Minibinder variants against cytochrome c oxidase assembly factor 7

The target was cytochrome c oxidase assembly factor 7 from Neognathae.

Target sequence: MLQSREHPCVLECPYNNLLVSLSTGGLDPDLKAAYNSFMKSCEKGGKKSVNACHSVGLLAHDGRVNDDKPDPVVARDYYTKACDGNFAPSCFNLSVIYLQGAPGVPKDMNHALKYSLKGCELGHIWACANASRMYKLGDGIEKNDAKAEDLKNRAKQLHKEQKEASSSLTFGE

Starting binder sequence: MSAEERRLERFKELMKEFWRKFLGEDEEFDQLVEEMFARGSIEELRHLVEFYRNIFPDFFAELDQ

A model of the two together, with the target as the first chain:
């Protein structure tokens, strides 16, 4: 149950810390082995694959598995797989890559908004906040104050819901 | 307080300022930011700092000191 990650991360997926801890659990060469294992899990599909796809994205984005060189193309590709599998944190991270642009991943405000909106639909608070900001500014979409307000209110509602769910759950989340 | 803890505390305050600027004054949103920082691990917060600093460098530039 806890390893299925059925409950959304509030700030960032706690897998970041778990992956780093597991990767450094006494064997430095194991970081690449963990990375390759997550890639295999991601390619198999199924419920556990979205978490593995997200983990590949995080490790590629961080760059430690590639001699401290971030690989935003791999990160984008694997975050996309996880977001397509409805893993909200990947949708947000993917939108961030498109907001910034990176070597091999040109800035793209249309994709950034698309993935922010999907992350918001899936319950990611900061994806909602970013989509609200984009509509407020006219960033990648025509300015729309009413839509921006709706998205801000959804972020606040998600926060309330996640607080209530957290008080009902006592295990690690 | 360590240098990293001061940096994360400053980032929290900048996050509140950032969202106030674009979404307006909203105490509930400020509280949301406070609660996320209280629950987040140091590693999660570091990743969040790097994401926002890279996307909105002008707003978070003081964190580069």
């Amino acid at each position: 149950m806890l390893q299925s990650r059925e409950h959304p991360c509030v700030l960032e997926c706690p897998y970041n810390n778990l992956l780093v801890s597991l990767s450094t659990g006494g064997l430095d060469p194991d970081l690449k082995a963990a990375y390759n294992s997550f890639m295999k899990s991601c390619e198999k599909g199924g419920k556990k694959s979205v978490n593995a796809c997200h983990s590949v994205g995080l490790l590629a984005h961080d760059g430690r598995v590639n001699d401290d060189k971030p690989d935003p193309v791999v990160a984008r590709d694997y975050y996309t797989k996880a977001c397509d599998g409805n893993f909200a944190p990947s949708c947000f991270n993917l939108s961030v890559i498109y907001l910034q642009g990176a070597p091999g991943v040109p800035k793209d405000m249309n994709h950034a908004l698309k993935y922010s909106l999907k992350g918001c639909e899936l319950g990611h608070i900061w994806a909602c906040a970013n989509a609200s900001r984009m509509y407020k500014l006219g960033d990648g979409i025509e300015k729309n104050d009413a839509k921006a307000e709706d998205l801000k209110n959804r972020a606040k509602q998600l926060h309330k819901e996640q607080k209530e769910a957290s008080s009902s759950l006592t295990f690690g989340e | 307080m360590s240098a990293e803890e001061r940096r994360l505390e400053r980032f929290k305050e900048l996050m509140k300022e950032f969202w106030r600027k674009f979404l307006g004054e909203d105490e509930e949103f400020d509280q949301l930011v406070e609660e996320m920082f209280a629950r987040g691990s140091i590693e999660e917060l570091r990743h969040l700092v790097e994401f926002y600093r890279n996307i909105f460098p002008d707003f978070f530039a003081e964190l580069d000191q």

Nothing here was measured, and all structures and outcomes came from computational prediction.

1. W to N at position 19 and I to Q at position 55, placed together in the starting sequence, were predicted to be unfavorable to binding. In the binder, W19 on helix 1 had rested against target W126 and A129, and I55 on helix 3 against target L99. The variant could not be placed reliably on the target. Polar amides probably made poor substitutes at these hydrophobic contacts, though neither mutation was tested alone.

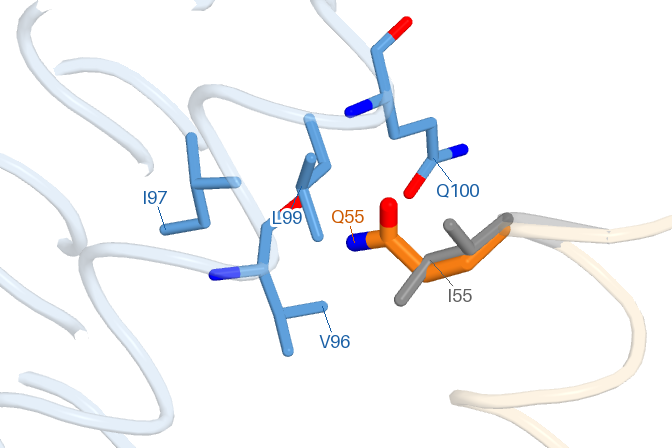
I to Q at position 55, overlaid on the parent's pose near target V96, L99 and Q100, with the old side chain gray, the new one orange and target residues blue. Dashes in these pictures mark polar contacts in a single prediction; the text counts only contacts that most of the models share.

2. With E to M at position 35, S to Y at position 41 and E to R at position 44, the binder was expected to bind far less tightly. Its E35, on helix 2, had made a hydrogen bond to target H159 and a salt bridge to K163, while the other two positions had no consistent contacts. No dependable complex emerged, but methionine's inability to replace those polar interactions may have contributed.

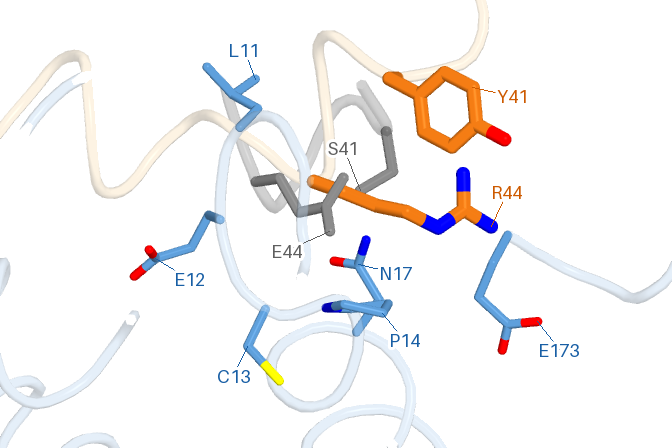
E to R at position 44 and S to Y at position 41, overlaid on the parent's pose near target L11, E12 and P14.

3. The modelled complex with E to R at position 28 and F to L at position 51 was likely much looser than with the parent sequence. Binder E28 had lain against target K156, and binder F51 against N93 and V96. The new arrangement was uncertain. Arginine beside a lysine could have caused repulsion, although this variant could not separate that from the loss of the ring.

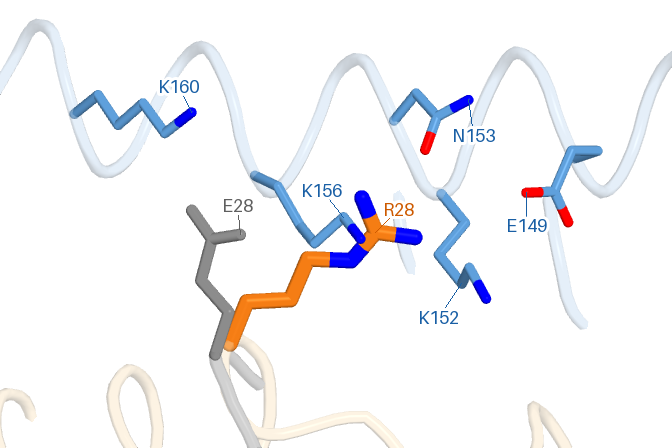
E to R at position 28, overlaid on the parent's pose near target K152, K156 and K160.

4. Next to the parent sequence, the variant with F to D at position 29, G to W at position 40 and E to T at position 44 was predicted to bind far worse. Binder F29 had nestled among target A129, K152, A155 and K156, whereas loop residue G40 only grazed target L11. The model gave no clear placement, but burying a carboxylate in place of that ring was a plausible cost.

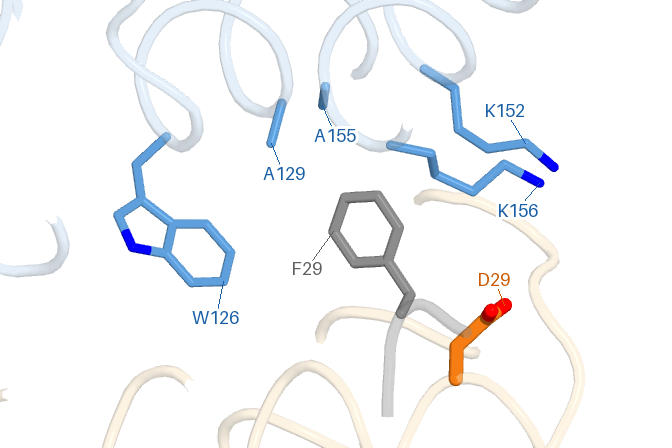
F to D at position 29, overlaid on the parent's pose near target A129, K152, A155 and K156.

5. L to R at position 23, L to F at position 45 and N to H at position 54 together seemed strongly unfavorable to predicted binding. Binder L23 had touched target A129 and K152, N54 had only brushed target Q100, and L45 had no regular partner. With the geometry unresolved, one possible explanation was that arginine brought positive charge into a nonpolar contact beside a lysine.

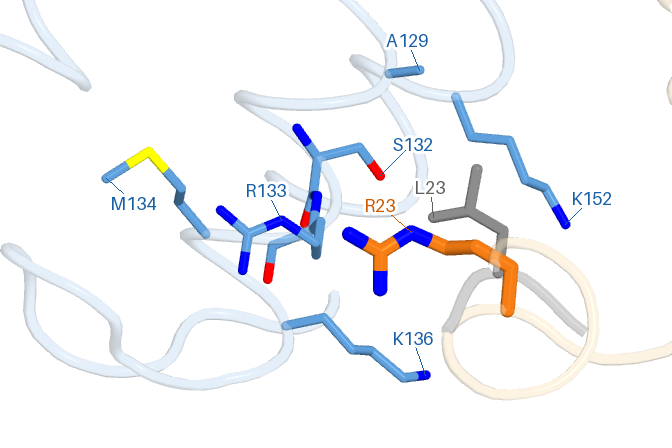
L to R at position 23, overlaid on the parent's pose near target A129, R133 and K152.

6. With F to Y at position 29 and S to Q at position 41, the binder was expected to bind less tightly. Its new contacts could not be established. Since loop residue S41 had no steady partner, suspicion fell on the added hydroxyl at 29, which may have fitted poorly near target A129 and A155.

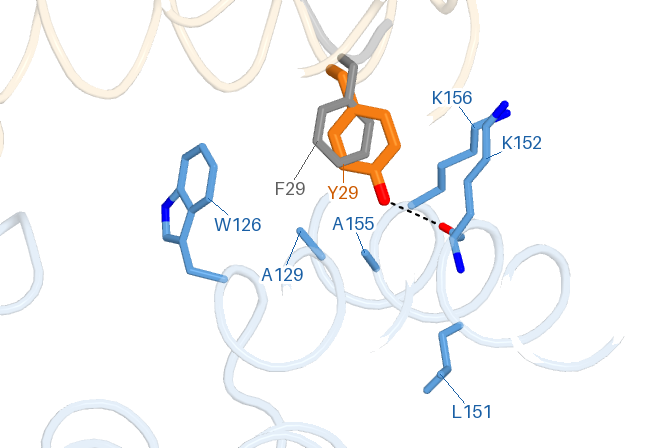
F to Y at position 29, with target A129, K152, A155 and K156.

7. The computed complex with L to Q at position 23 was likely looser than with the parent sequence. No trustworthy arrangement was found, but this single mutation tied the loss to position 23. Glutamine is close to leucine in size, suggesting that the surface formed by target A129 and K152 preferred a hydrophobic partner.

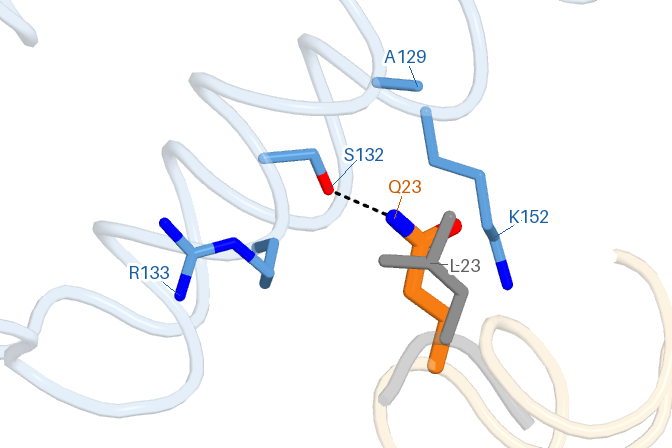
L to Q at position 23, with target A129, S132, R133 and K152.

8. Compared with the parent sequence, the variant carrying M to L at position 15, F to E at position 18 and E to M at position 44 bound far worse in the prediction. On binder helix 1, M15 had met target W126 and F18 had met target R133. Glutamate might have paired with that arginine, but no convincing complex formed. Losing the ring or reshaping position 15 could each have mattered.

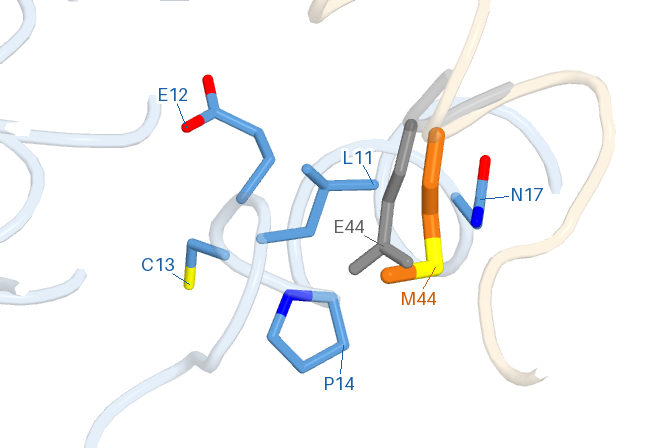
E to M at position 44, overlaid on the parent's pose near target L11, E12 and P14.

9. F to Y at position 18 seemed inconsequential for predicted binding. Tyrosine still lay against target R133, while the binder shifted and brought its M36 against target H159. Either aromatic ring apparently served beside the arginine, and the parent sequence was kept.

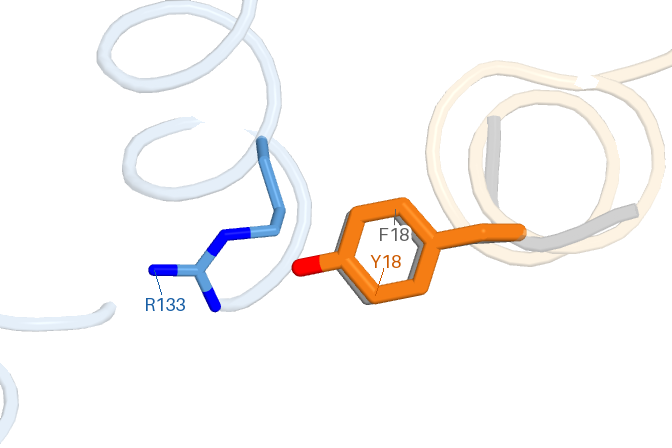
F to Y at position 18, with target R133.

10. With L to V at position 23 and N to E at position 54, the binder was expected to bind less tightly. Its placement was unclear. Valine may have fallen short of target A129 and K152, although the new charge at binder position 54, near target Q100, could also have contributed.

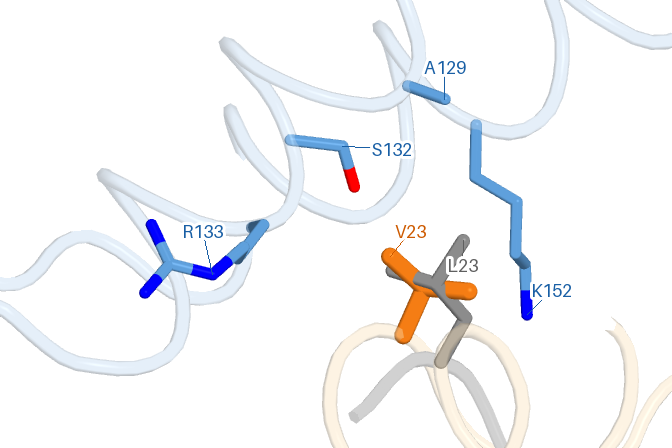
L to V at position 23, with target A129, S132, R133 and K152.

11. The modelled complex with Y to S at position 52 was likely about as tight as with the parent sequence. Binder Y52, on helix 3, had only skimmed target F92 and W126, and serine made no lasting contact. The binder moved and its M36 left target L11, suggesting that neither that contact nor the ring was essential. The mutation was not carried forward.

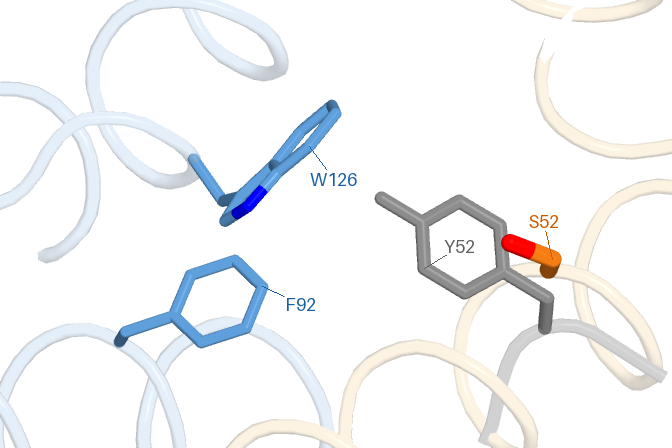
Y to S at position 52, with target F92 and W126.

12. Next to the parent sequence, the variant with M to E at position 15 was predicted to bind worse. Methionine had offered a flexible, nonpolar surface to target W126. The new contacts were uncertain, but glutamate probably paid a price for shedding water beside the indole ring.

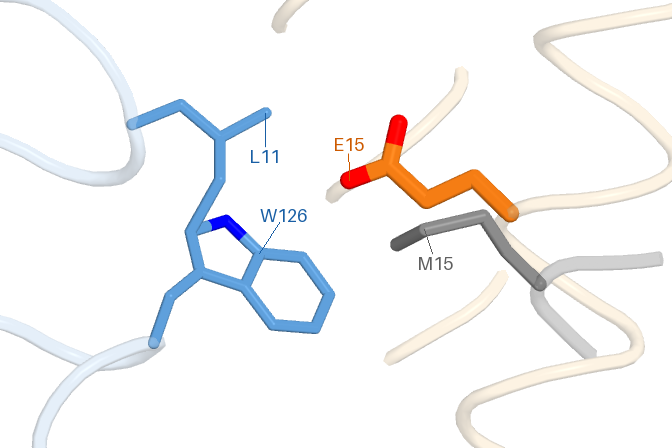
M to E at position 15, with target L11 and W126.

13. L to V at position 23, this time alone, appeared unfavorable to predicted binding. The model again failed to settle on an arrangement, so the mutation at 54 was not needed to explain variant 10. Hydrophobicity alone seemed insufficient near target A129 and K152, and leucine's longer reach or greater helix preference may have mattered too.

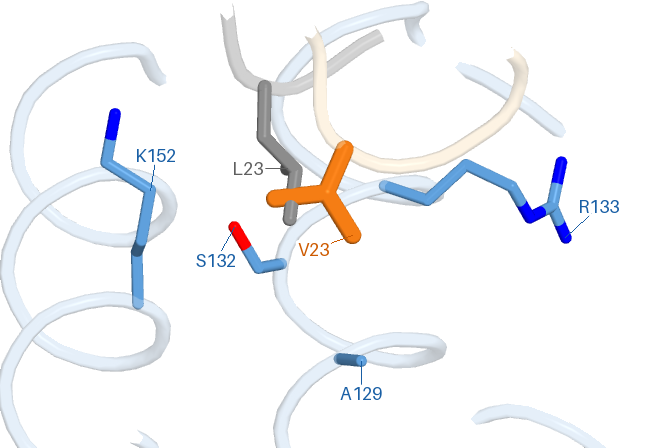
L to V at position 23, with target A129, S132, R133 and K152.

14. With E to Q at position 28, L to T at position 32 and G to W at position 40, the binder was expected to bind much less tightly. Its L32, on helix 2, had sat among target I125, W126 and H159. No reliable structure distinguished the possible causes: less hydrophobic surface there, a lost negative charge near target K156, or a bulky residue replacing a loop glycine.

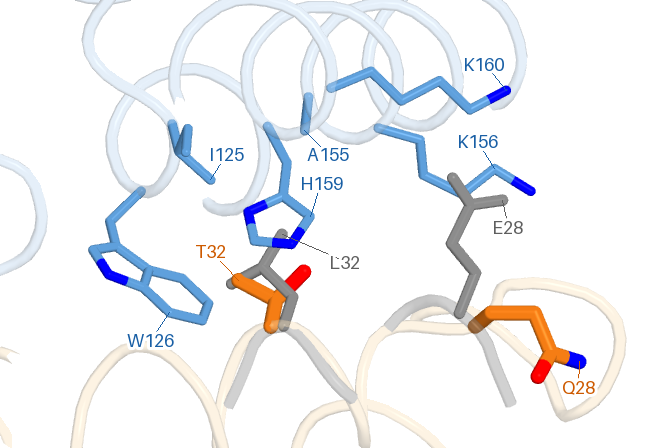
L to T at position 32 and E to Q at position 28, overlaid on the parent's pose near target I125, W126, K156 and H159.

15. The predicted complex with F to L at position 37 was likely far tighter than with the parent sequence. Neither side chain at this helix 2 position consistently touched the target, so direct contacts did not explain the gain. The binder shifted, bringing its L32 against target K156, M36 against I125 and F51 against F92, while M36 left L11. The smaller residue may have let the helices settle differently. This variant became the parent sequence.

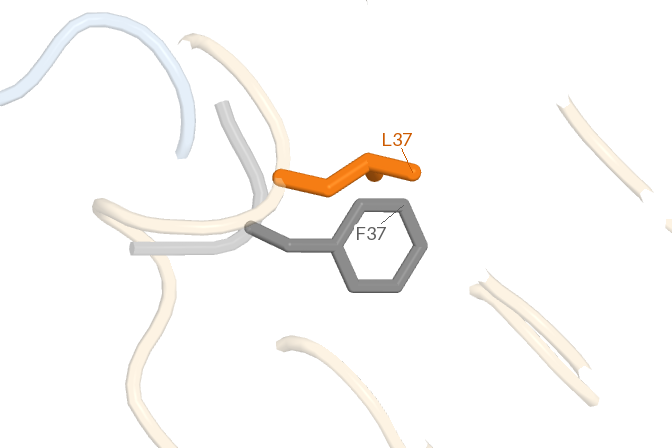
F to L at position 37, with no target residue near enough to be drawn.

16. Next to the new parent sequence, the variant with H to Y at position 47 was predicted to bind about equally well. On binder helix 3, histidine had only grazed target Y15 and L19. Tyrosine made fuller contact with Y15, and binder F51 reached target N93, but these extra contacts brought no evident benefit. Histidine was retained.

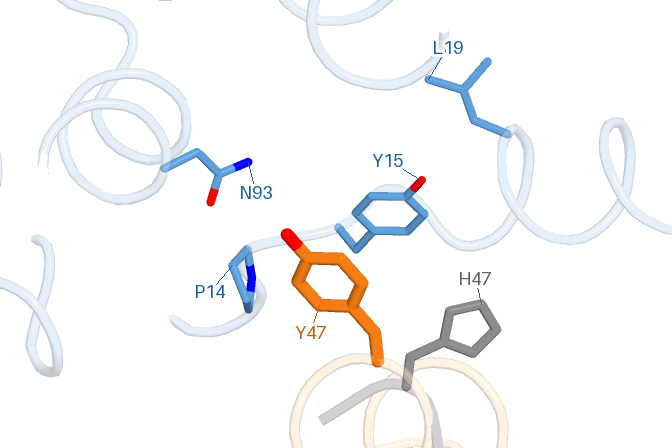
H to Y at position 47, with target Y15, L19 and N93.

17. D to E at position 26 together with E to Y at position 35 seemed highly unfavorable to computed binding. Binder loop residue D26 had formed salt bridges with target K152 and K156, and binder E35 had engaged H159 and K163. The variant had no well-defined placement. Tyrosine removed a charge, while the longer glutamate may have mispositioned another, and either could have been responsible.

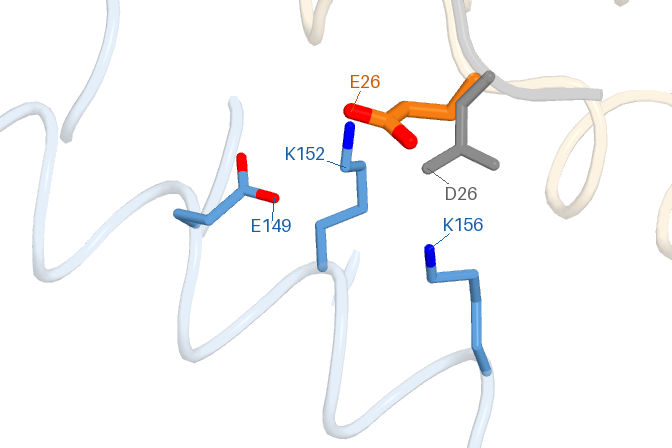
D to E at position 26, overlaid on the parent's pose near target E149, K152 and K156.

18. With F to Y at position 22, M to N at position 36 and F to L at position 51, the binder was expected to bind more tightly. Its Y22 kept the contacts with target R133 and L137, and its L51 kept those with F92 and V96. Binder N36 gave up target I125 but added a hydrogen bond to W126, which binder L32 also touched as the complex shifted. That bond was a plausible contributor, though it was never isolated. All three mutations were carried forward.

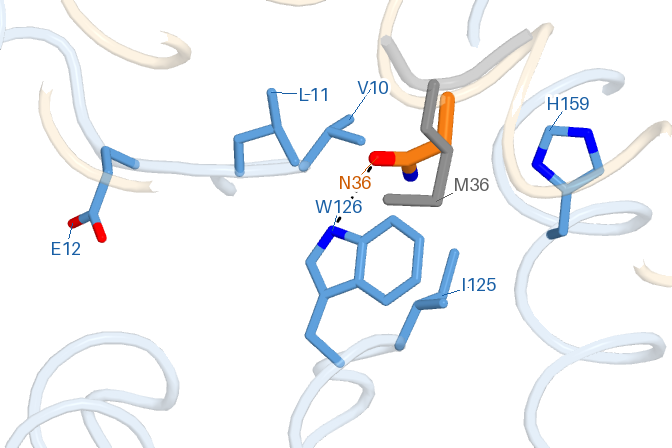
M to N at position 36, with target I125, W126 and H159.

19. The modelled complex with L to I at position 51 and I to L at position 55 was likely tighter than with the parent sequence. On binder helix 3, I51 kept target V96 but lost F92, while L55 kept target V96 and L99 and added Q100. Both mutations changed branching without changing size, so a better fit of shapes was a reasonable inference. Both were kept.

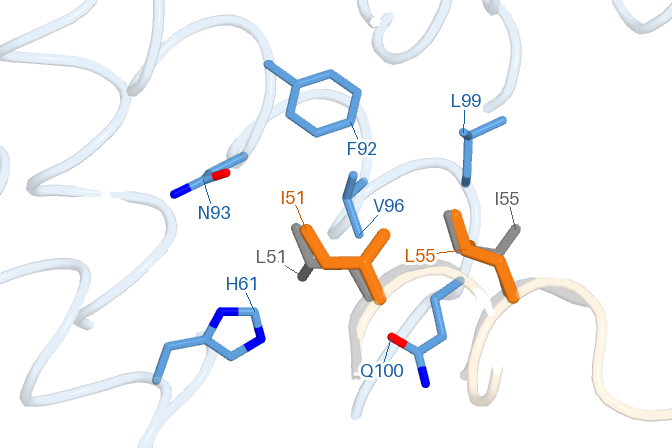
I to L at position 55 and L to I at position 51, with target F92, V96, L99 and Q100.

Variant 19 was the best overall, with a confidently modelled interface and far better predicted binding than the start. It carried F to Y at position 22, M to N at position 36, F to L at position 37, F to I at position 51 and I to L at position 55.

Final binder sequence: MSAEERRLERFKELMKEFWRKYLGEDEEFDQLVEENLARGSIEELRHLVEIYRNLFPDFFAELDQ

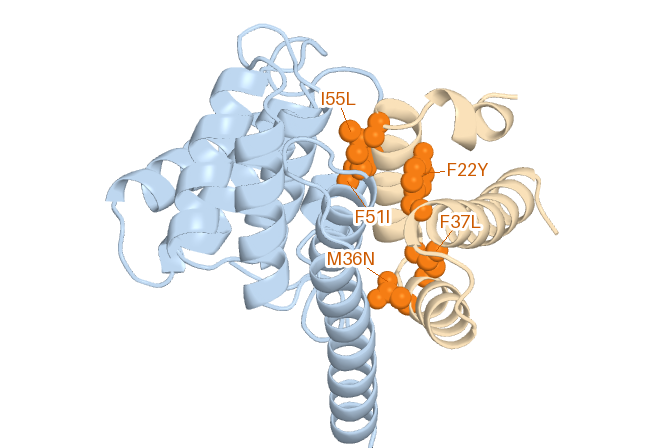
The whole final complex, with the target pale blue, the binder pale orange and the side chains that differ from the start as orange spheres.

The predictions favored a mostly hydrophobic surround for target W126, supplied in the final binder by M15, W19, L32, V33, L37 and L48, with a hydrogen bond from N36. Leucine in place of phenylalanine at 37 was the only gain traced to a single mutation. Target R133 was met by aromatic binder residues at 18, 19, 22 and 56, with F or Y serving about equally at 18. For the target patch of V96, L99 and Q100, the preferred binder pair was the aliphatic I51 and L55.

Along the target's lysine-rich stretch, the predictions favored keeping binder L23 and F29 for nonpolar contact, and acidic side chains for the charges: D26 for target K152 and K156, E28 for K156, and E35 for H159 and K163. They argued most directly against glutamate at binder position 15 and glutamine or valine at 23. Replacing binder W19, F29, L32 or any of those three acids was also disfavored, though only in variants that carried other mutations too.